Interviewer: The target is a DUF1579 domain-containing protein from an Actinomycetes bacterium, possibly just one domain of it: MSALYAEPFTAELDPARQFDFWLGDWDCSWSDGNGTEGSATNTVYLDLDGQVIVESFDARPASDYQGMSFSMYDQALARWRQTWVDSTGRYLDFAGGYANGVMDLRHLGELDGAPAEFRALWHSIEHDRLDWAWQRSLDGGETWATLWAMQYIRVL

The starting design is an 88-residue minibinder: GYKVEYKGKRKEPDKTLYFFHLENDEGNLYIAVVAKQKSGRLVARIFKVKAFNDPNPIALWGREEWLILQAIKKELKFIERLEKIKKE

Co-folded model of the target and the binder:
């Protein structure tokens, strides 16, 4: 938590502002287990009259990978929804929420034909940096394996 | 929208600071400081203020910060272009 900043939302703001910490341009980086560094840019912005947060993730030229997401707060269900599409042809739907400084979005899927739960976590959030993790559970959310983790550094 | 007024710059040993005043359509006031590091990196801080001499500015984070930053990016590019022309 940065002591130099107001909270990105207050108790008086509606829950649709809970993802506003993510707005802006980011340099993203990660290490694989072999000392190889990965990098990407992530551009996060408002569209559709401020109703949707759009993400454009680009790992090129280091990796031949791009993706986009659209996130919104579903007032009727009182939770966040996101849809992710990418250059490998995936189309994923997420639902979840923000609590205790963490945004936790989940996708119900499969691994080798058996049910598996996936989640994207935005955590350790400060104005100029945050951590992100992609995780999988095979036991109904009791334990989670981290498949991919990256650090975001805010750019101007 | 925002009215953006460039207020000047201040060179420090390790960076150059660019200062802006802003006002939105509701009359709310803001100060922005863009620091250009020696490395060329830009870091922005945006504050909501009660007056431009407010001793207790509040640093913004989130949607309003993002909207103001879009307005400032246009102005900063113009300022940097003028400074290049001046040096020629």
């Amino acid at each position: 938590m940065s002591a130099l900043y107001a909270e990105p939302f207050t108790a008086e703001l509606d829950p649709a502002r809970q993802f506003d910490f993510w707005l802006g341009d980011w340099d993203c980086s990660w290490s694989d287990g072999n000392g190889t560094e990965g990098s990407a840019t992530n551009t996060v912005y408002l569209d559709l009259d401020g109703q949707v947060i759009v993400e454009s993730f680009d790992a090129r030229p280091a990796s031949d990978y791009q993706g986009m997401s659209f996130s919104m707060y579903d007032q009727a269900l009182a939770r966040w929804r996101q849809t992710w599409v990418d250059s490998t042809g995936r189309y994923l739907d997420f639902a979840g929420g923000y609590a205790n400084g963490v945004m936790d979005l989940r996708h119900l899927g499969e691994l080798d034909g058996a049910p598996a739960e996936f989640r994207a976590l935005w955590h350790s959030i400060e104005h100029d940096r945050l951590d992100w993790a992609w995780q999988r559970s095979l036991d109904g959310g009791e334990t989670w394996a981290t498949l991919w983790a990256m650090q975001y550094i805010r750019v101007l | 929208g925002y009215k953006v007024e460039y207020k000047g710059k201040r060179k420090e040993p390790d960076k150059t600071l660019y200062f802006f005043h802003l006002e939105n359509d509701e009359g709310n006031l803001y100060i922005a400081v863009v620091a250009k590091q020696k490395s060329g990196r830009l870091v922005a801080r945006i504050f909501k203020v009660k007056a431009f001499n407010d001793p207790n500015p509040i640093a913004l984070w989130g949607r309003e910060e993002w909207l103001i930053l879009q307005a400032i990016k246009k102005e900063l590019k113009f300022i940097e272009r003028l400074e290049k022309i001046k040096k020629e």

Where do they meet?

Designer: Every structure and binding outcome here is a computed prediction, with no measurement behind it. The binder's Trp61 sits among the target's Tyr5, Pro8, Phe21 and residues 125 to 127, and its first helix lies across the target's Leu23, Tyr45 and Leu46. Its fourth strand reaches the target's terminal Leu156.

Interviewer: Round one combines N53D in a loop with Q70K and I79K in the helices. None of the old residues holds a steady target contact. How does binding shift, if at all?

Designer: It shifts sharply upward in the prediction, so this becomes the template, the design later mutations build on. The new residues make no steady contact either. Elsewhere, the binder's Val34 gains the target's Leu156, Arg41 gains Ile153, and Arg45 trades its links to Tyr5 and Asp128 for a hydrogen bond to His127. The effect seems indirect, and no single mutation can take the credit.

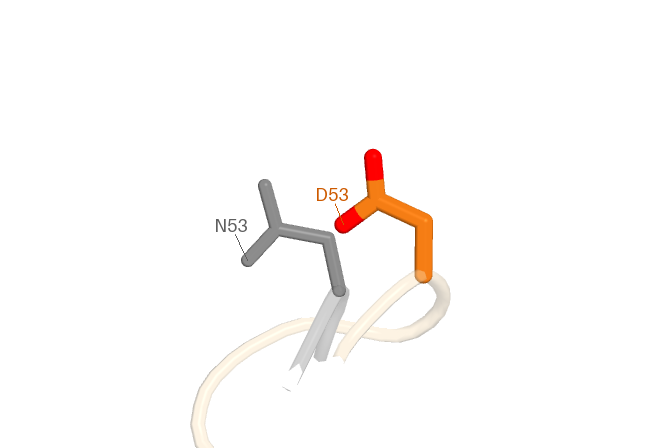
N53D, with no target residue close enough to draw; close-ups show old side chains gray, new ones orange and target residues blue. Only one of the repeated predictions is pictured each time, with dashes for its possible hydrogen bonds; only those that persist from model to model count as bonds in the text.

Interviewer: Next come L60F, R63I and L69K. Arg63 forms a salt bridge with the target's Asp20 and a hydrogen bond to its Gly50 backbone, while the leucines graze its His127 and Leu156. Is affinity expected to increase?

Designer: No, a large decrease is expected, with no reliable placement of the binder. Isoleucine can make neither of arginine's polar bonds, which may contribute.

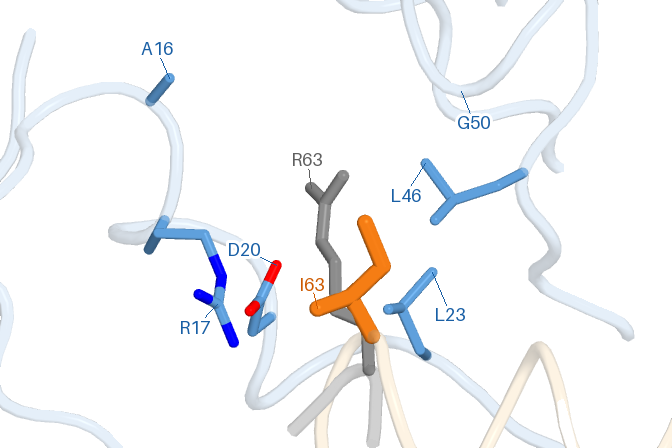
R63I beside the target's Arg17, Asp20, Leu46 and Gly50.

Interviewer: Take R45L, F47V and W66V. Arg45 bonds to the target's His127, Phe47 touches its Met1, and Trp66 covers its Leu23, Tyr45 and Leu46. Is binding compromised?

Designer: Yes, severely, by the prediction, and the docking becomes uncertain. Valine is probably too small to cover that hydrophobic patch, though two other contacts change with it.

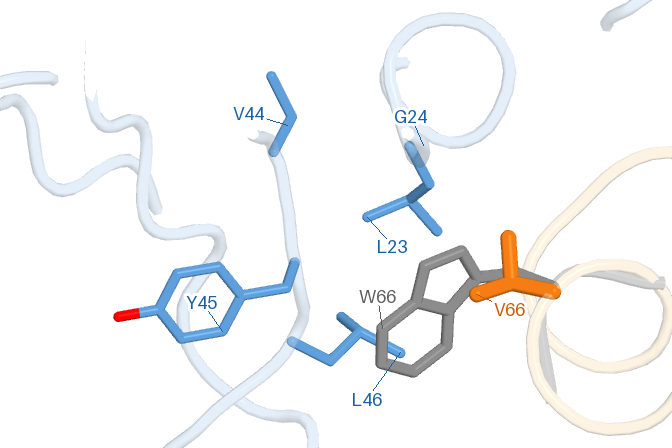
W66V beside the target's Leu23, Tyr45 and Leu46.

Interviewer: I only want improvements. Does L42F with W66F qualify? Leu42 meets the target's Leu156 through packing and a backbone hydrogen bond, and Trp66 covers the hydrophobic patch.

Designer: It doesn't; predicted binding falls steeply. Phe66 keeps the patch and adds the target's Gly24, but the binder moves and position 42 loses its backbone bond. Retaining an aromatic ring does not guarantee the same fit.

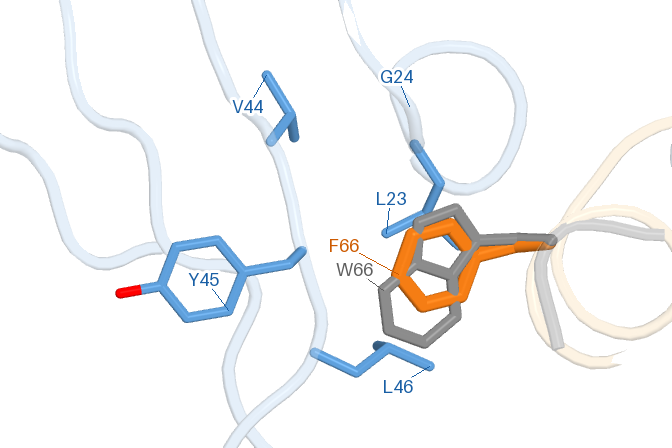
W66F near the target's Leu23, Gly24, Tyr45 and Leu46.

Interviewer: How does binding shift with L42F, R45Q and R63Q? The old residues hold the target's Leu156, His127 and Asp20, respectively.

Designer: Far downward in the model, which finds no convincing arrangement. Glutamine can hydrogen bond, but it is shorter than arginine and uncharged, so it cannot replace the salt bridge.

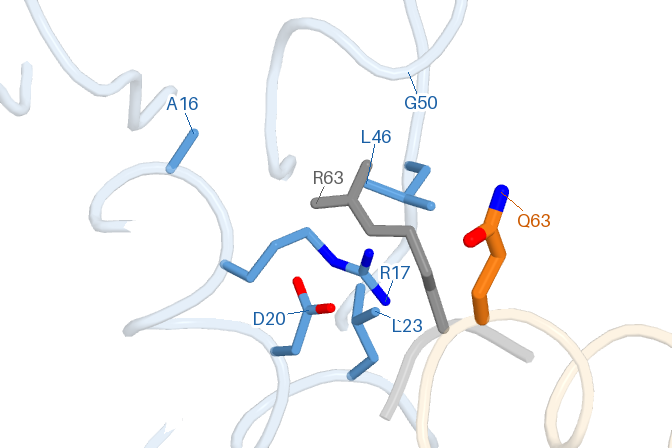
R63Q near the target's Arg17, Asp20 and Gly50.

Interviewer: Should R45L, R63W and E65P raise affinity? Arg45 and Glu65 both hydrogen bond to the target's His127, and Arg63 pairs with its Asp20.

Designer: No, a large drop is expected, and the binder's position is unresolved. All three polar links lose their side chains, and proline may also disturb the helix.

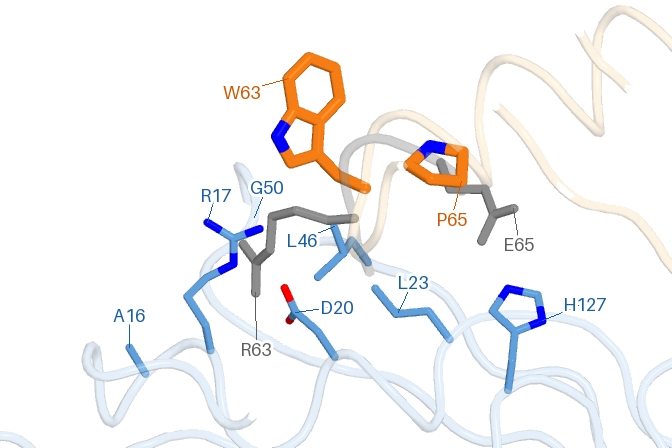
R63W and E65P with the target's Asp20, Leu46 and His127.

Interviewer: Consider E12T and W61N. Glu12, on the first strand, has no lasting contact, while Trp61 nestles among the target's Pro8, Phe9, Phe21, Ile125, Glu126 and His127. Does binding suffer?

Designer: Yes, predicted binding suffers greatly, with no dependable complex. Small, polar asparagine probably cannot fill that largely hydrophobic pocket.

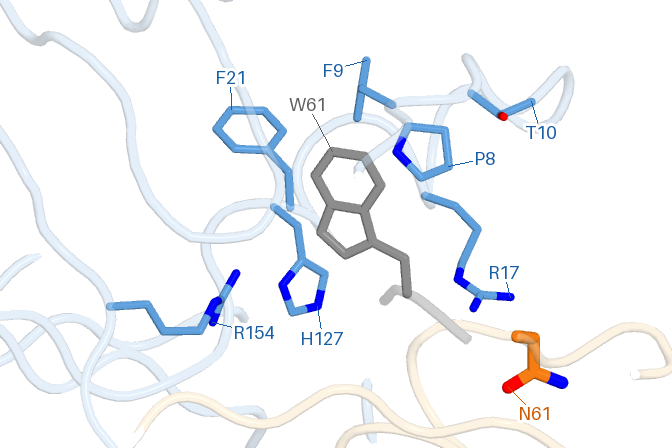
W61N near the target's Pro8, Phe9, Phe21 and His127.

Interviewer: Do G62E, R63L and E65D count as an improvement? Gly62 brushes the target's Asp20 and Leu23, Arg63 bridges to that Asp20, and Glu65 bonds to its His127.

Designer: They don't; computed binding plunges and no placement is trustworthy. Removing a positive charge and adding a negative one beside the target's Asp20 plausibly turns attraction into repulsion.

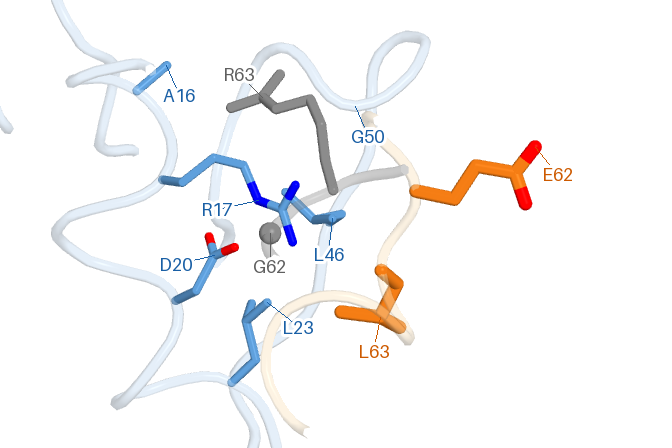
R63L and G62E near the target's Arg17, Asp20 and Leu23.

Interviewer: Which way does R41S with W61N move binding? Arg41 rests on the target's Ile153 and Val155, and Trp61 fills its pocket.

Designer: Strongly downward, as modelled, with the docking unsettled. Both W61N variants fare this way, which points toward the tryptophan, although neither isolates it.

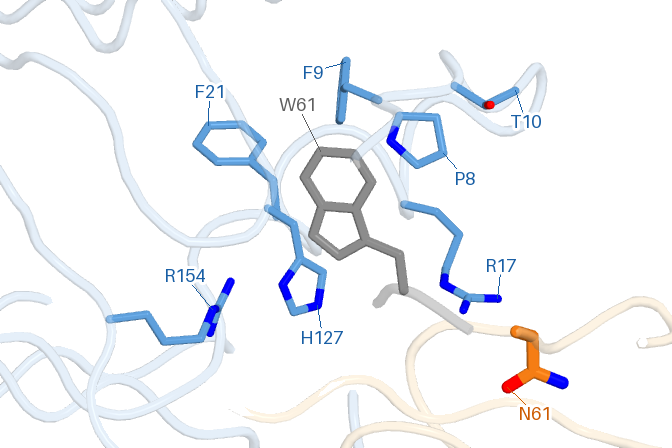
W61N with the target's Pro8, Phe9, Phe21 and His127.

Interviewer: Is a gain expected from R10K, V43I and E65M? Arg10 skims the target's Met1, Val43 touches its Asp128, and Glu65 bonds to its His127.

Designer: No, a large loss is expected. Ile43 adds packing on the target's Ile153 and Met65 on its Arg154, but binder positions 45 and 65 both lose their hydrogen bonds to His127. Extra nonpolar contact apparently does not compensate.

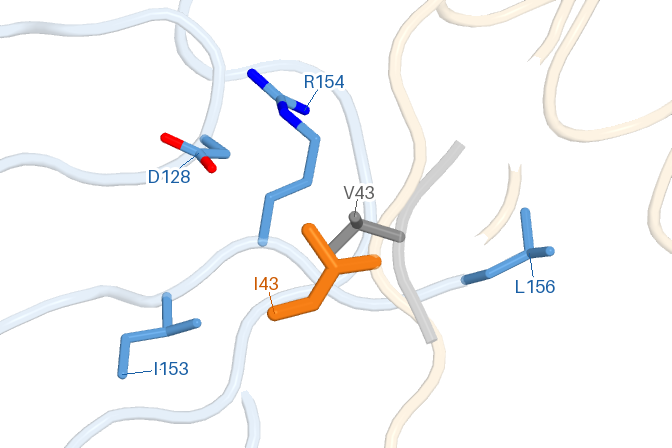
V43I beside the target's Asp128, Ile153 and Arg154.

Interviewer: Now R45E, W61Y and W66Y. Arg45 holds the target's His127, and the tryptophans occupy the pocket and the patch. Is binding compromised?

Designer: Yes, heavily, in the prediction. The binder shifts, Glu45 has no steady partner, and Leu42 loses its backbone bond. Tyr66 still covers the patch, but Tyr61 keeps only the target's His127, suggesting that one ring fills the pocket poorly.

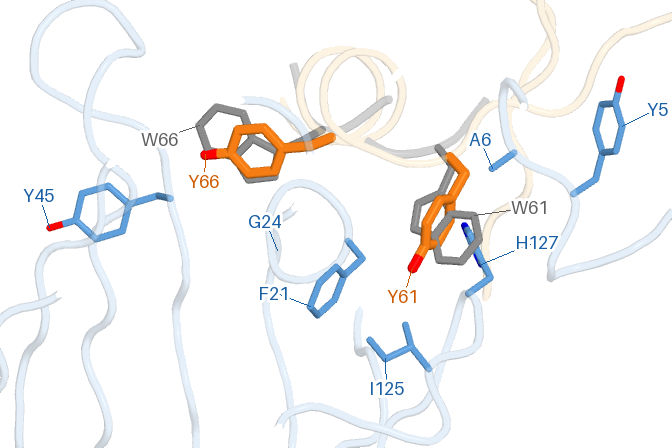
W61Y and W66Y with the target's Phe21, Tyr45 and His127.

Interviewer: Would L17Q, R45N and G62R qualify as a gain? Leu17, on the second strand, has no steady contact, Arg45 bonds to the target's His127, and Gly62 lightly touches its Asp20 and Leu23.

Designer: They wouldn't; predicted binding drops a long way, with no credible pose. Asparagine may be too short to reach the histidine, and arginine may crowd the loop where glycine fits.

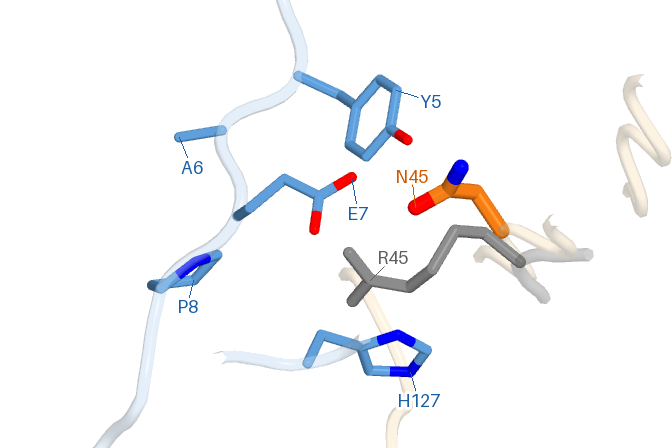
R45N near the target's Tyr5, Pro8 and His127.

Interviewer: How does binding shift with A35T and V43Q? Ala35, on the third strand, has no stable contact, and Val43 lies against the target's Asp128.

Designer: It shifts upward in the prediction, and this becomes the template. Gln43 keeps that contact and adds a hydrogen bond to the target's Arg154 backbone, which valine's side chain cannot make. That is the likely reason, though Thr35, still without a steady contact, could help indirectly.

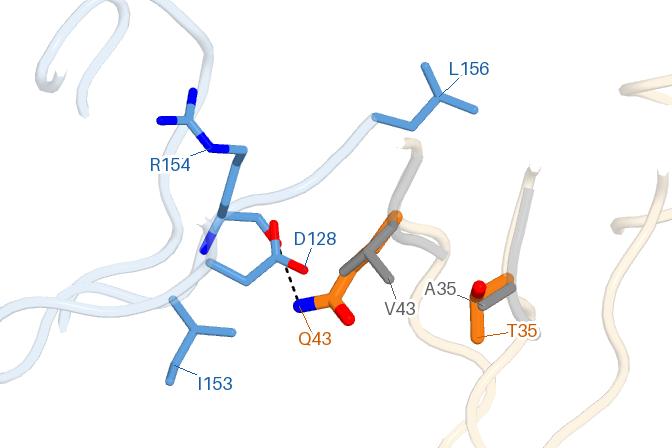
V43Q and A35T, with the target's Asp128, Ile153 and Arg154.

Interviewer: Are R63Y and W66L expected to increase affinity? Arg63 engages the target's Arg17, Asp20, Leu46 and Gly50, and Trp66 covers the patch.

Designer: No, a large decrease is expected. Tyr63 keeps only the target's Leu46, and Leu66 reaches just its Leu23 and Gly24. Losing the salt bridge and much of the patch probably loosens the helix, and the binder's Leu42 loses its backbone bond too.

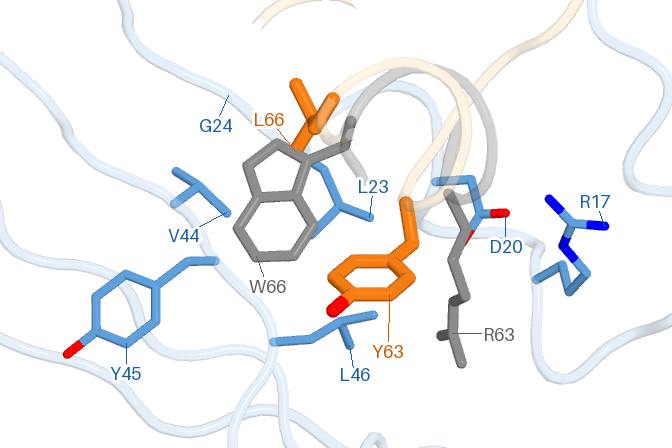
R63Y and W66L near the target's Asp20, Leu23, Tyr45 and Leu46.

Interviewer: Do Q43W and P57F compromise binding? Gln43 bonds to the target's Arg154 backbone, and Pro57, in a loop, has no steady partner.

Designer: Yes, predicted binding is weaker. Phe57 gains packing and backbone bonds at the target's N-terminus, but Trp43 lacks the glutamine's hydrogen bond, and the binder's Arg41 loses a salt bridge to the target's Asp27. Those losses seem to outweigh the gains.

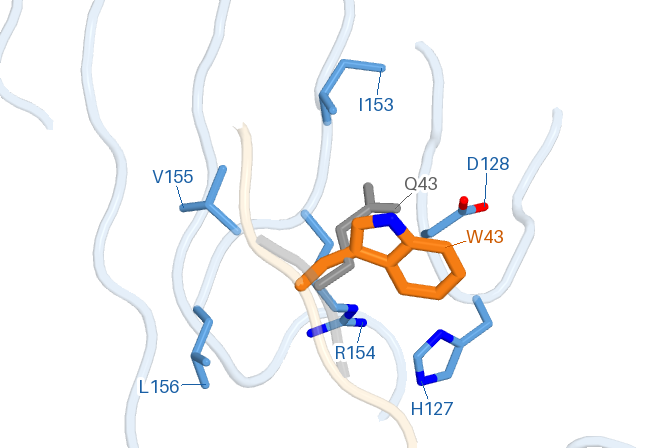
Q43W beside the target's Asp128, Arg154 and Leu156.

Interviewer: Do G62N, E64D and K73N make the cut? Gly62 grazes the target's Asp20 and Leu23, and Glu64 its Arg17. Lys73 pairs with its Asp25 and rests on its Leu156.

Designer: They don't; modelled binding falls sharply, and the pose is uncertain. Asparagine cannot keep lysine's salt bridge, and replacing glycine may strain the loop.

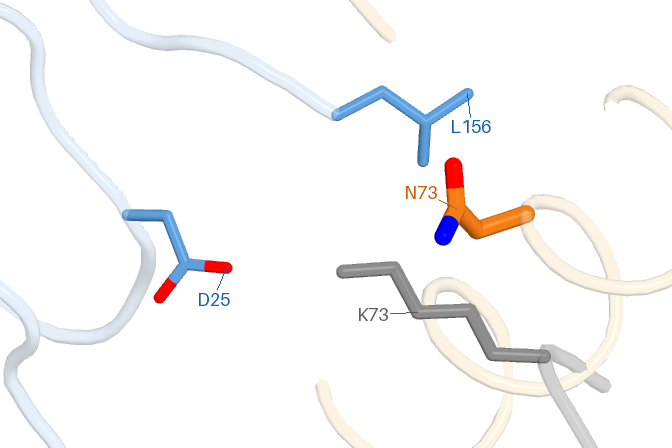
K73N beside the target's Asp25 and Leu156.

Interviewer: What shift comes with Q43T and W61Y? Gln43 holds the target's Arg154 backbone, and Trp61 fills the pocket.

Designer: A downward one is predicted. Thr43 loses the hydrogen bond, and Tyr61 leaves the pocket, only brushing the target's Arg17. A new salt bridge from the binder's Glu64 to that arginine apparently cannot offset this.

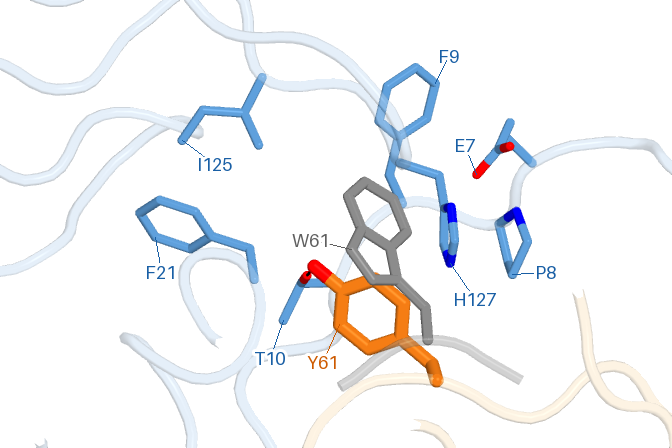
W61Y near the target's Pro8, Phe9, Phe21 and His127.

Interviewer: Is higher affinity expected with E64Q and K73F? Glu64 just reaches the target's Arg17, and Lys73 meets its Asp25 and Leu156.

Designer: No, a decrease is expected. Gln64 has no steady contact, and Phe73 keeps the packing on Leu156 but loses the salt bridge, suggesting that charge matters there.

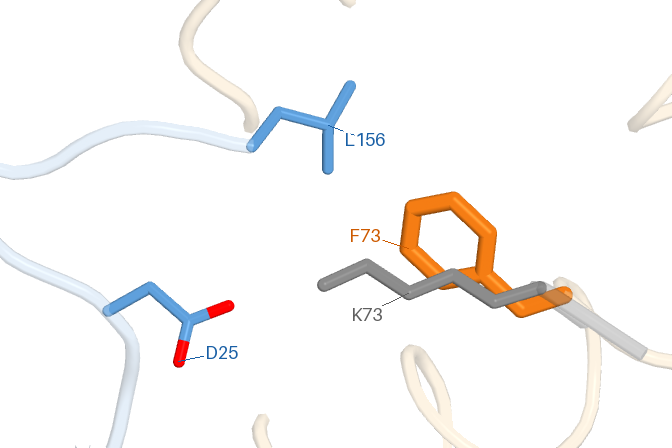
K73F beside the target's Asp25 and Leu156.

Interviewer: Which design comes out best?

Designer: The one from round thirteen, carrying A35T, V43Q, N53D, Q70K and I79K. Its interface is confidently modelled, and its predicted binding is far better than the start's: GYKVEYKGKRKEPDKTLYFFHLENDEGNLYIAVVTKQKSGRLQARIFKVKAFDDPNPIALWGREEWLILKAIKKELKFKERLEKIKKE

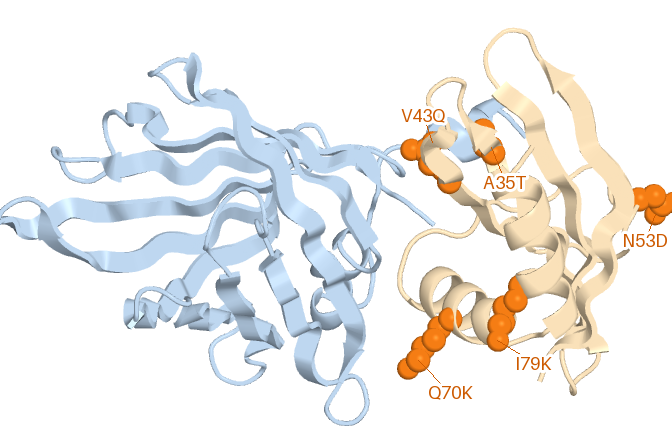
The final complex, with the target pale blue, the binder pale orange and side chains that differ from the start as orange spheres.

Interviewer: What does this target want from a binder?

Designer: The mutations come in groups, so individual roles are inferred. The predictions favor tryptophan at binder position 61, in the pocket by the target's Phe21, and at 66, over its Leu23, Tyr45 and Leu46. They favor long, positive side chains at the target's acids: Arg63 for Asp20, Lys73 for Asp25 and Arg41 for Asp27. The binder's Arg45 and Glu65 supply hydrogen bonds to the target's His127, while Leu42 and Gln43 secure its C-terminal backbone.

They disfavor shrinking either tryptophan, even to another aromatic, replacing Gly62, and trading salt bridges or hydrogen bonds for hydrophobic bulk.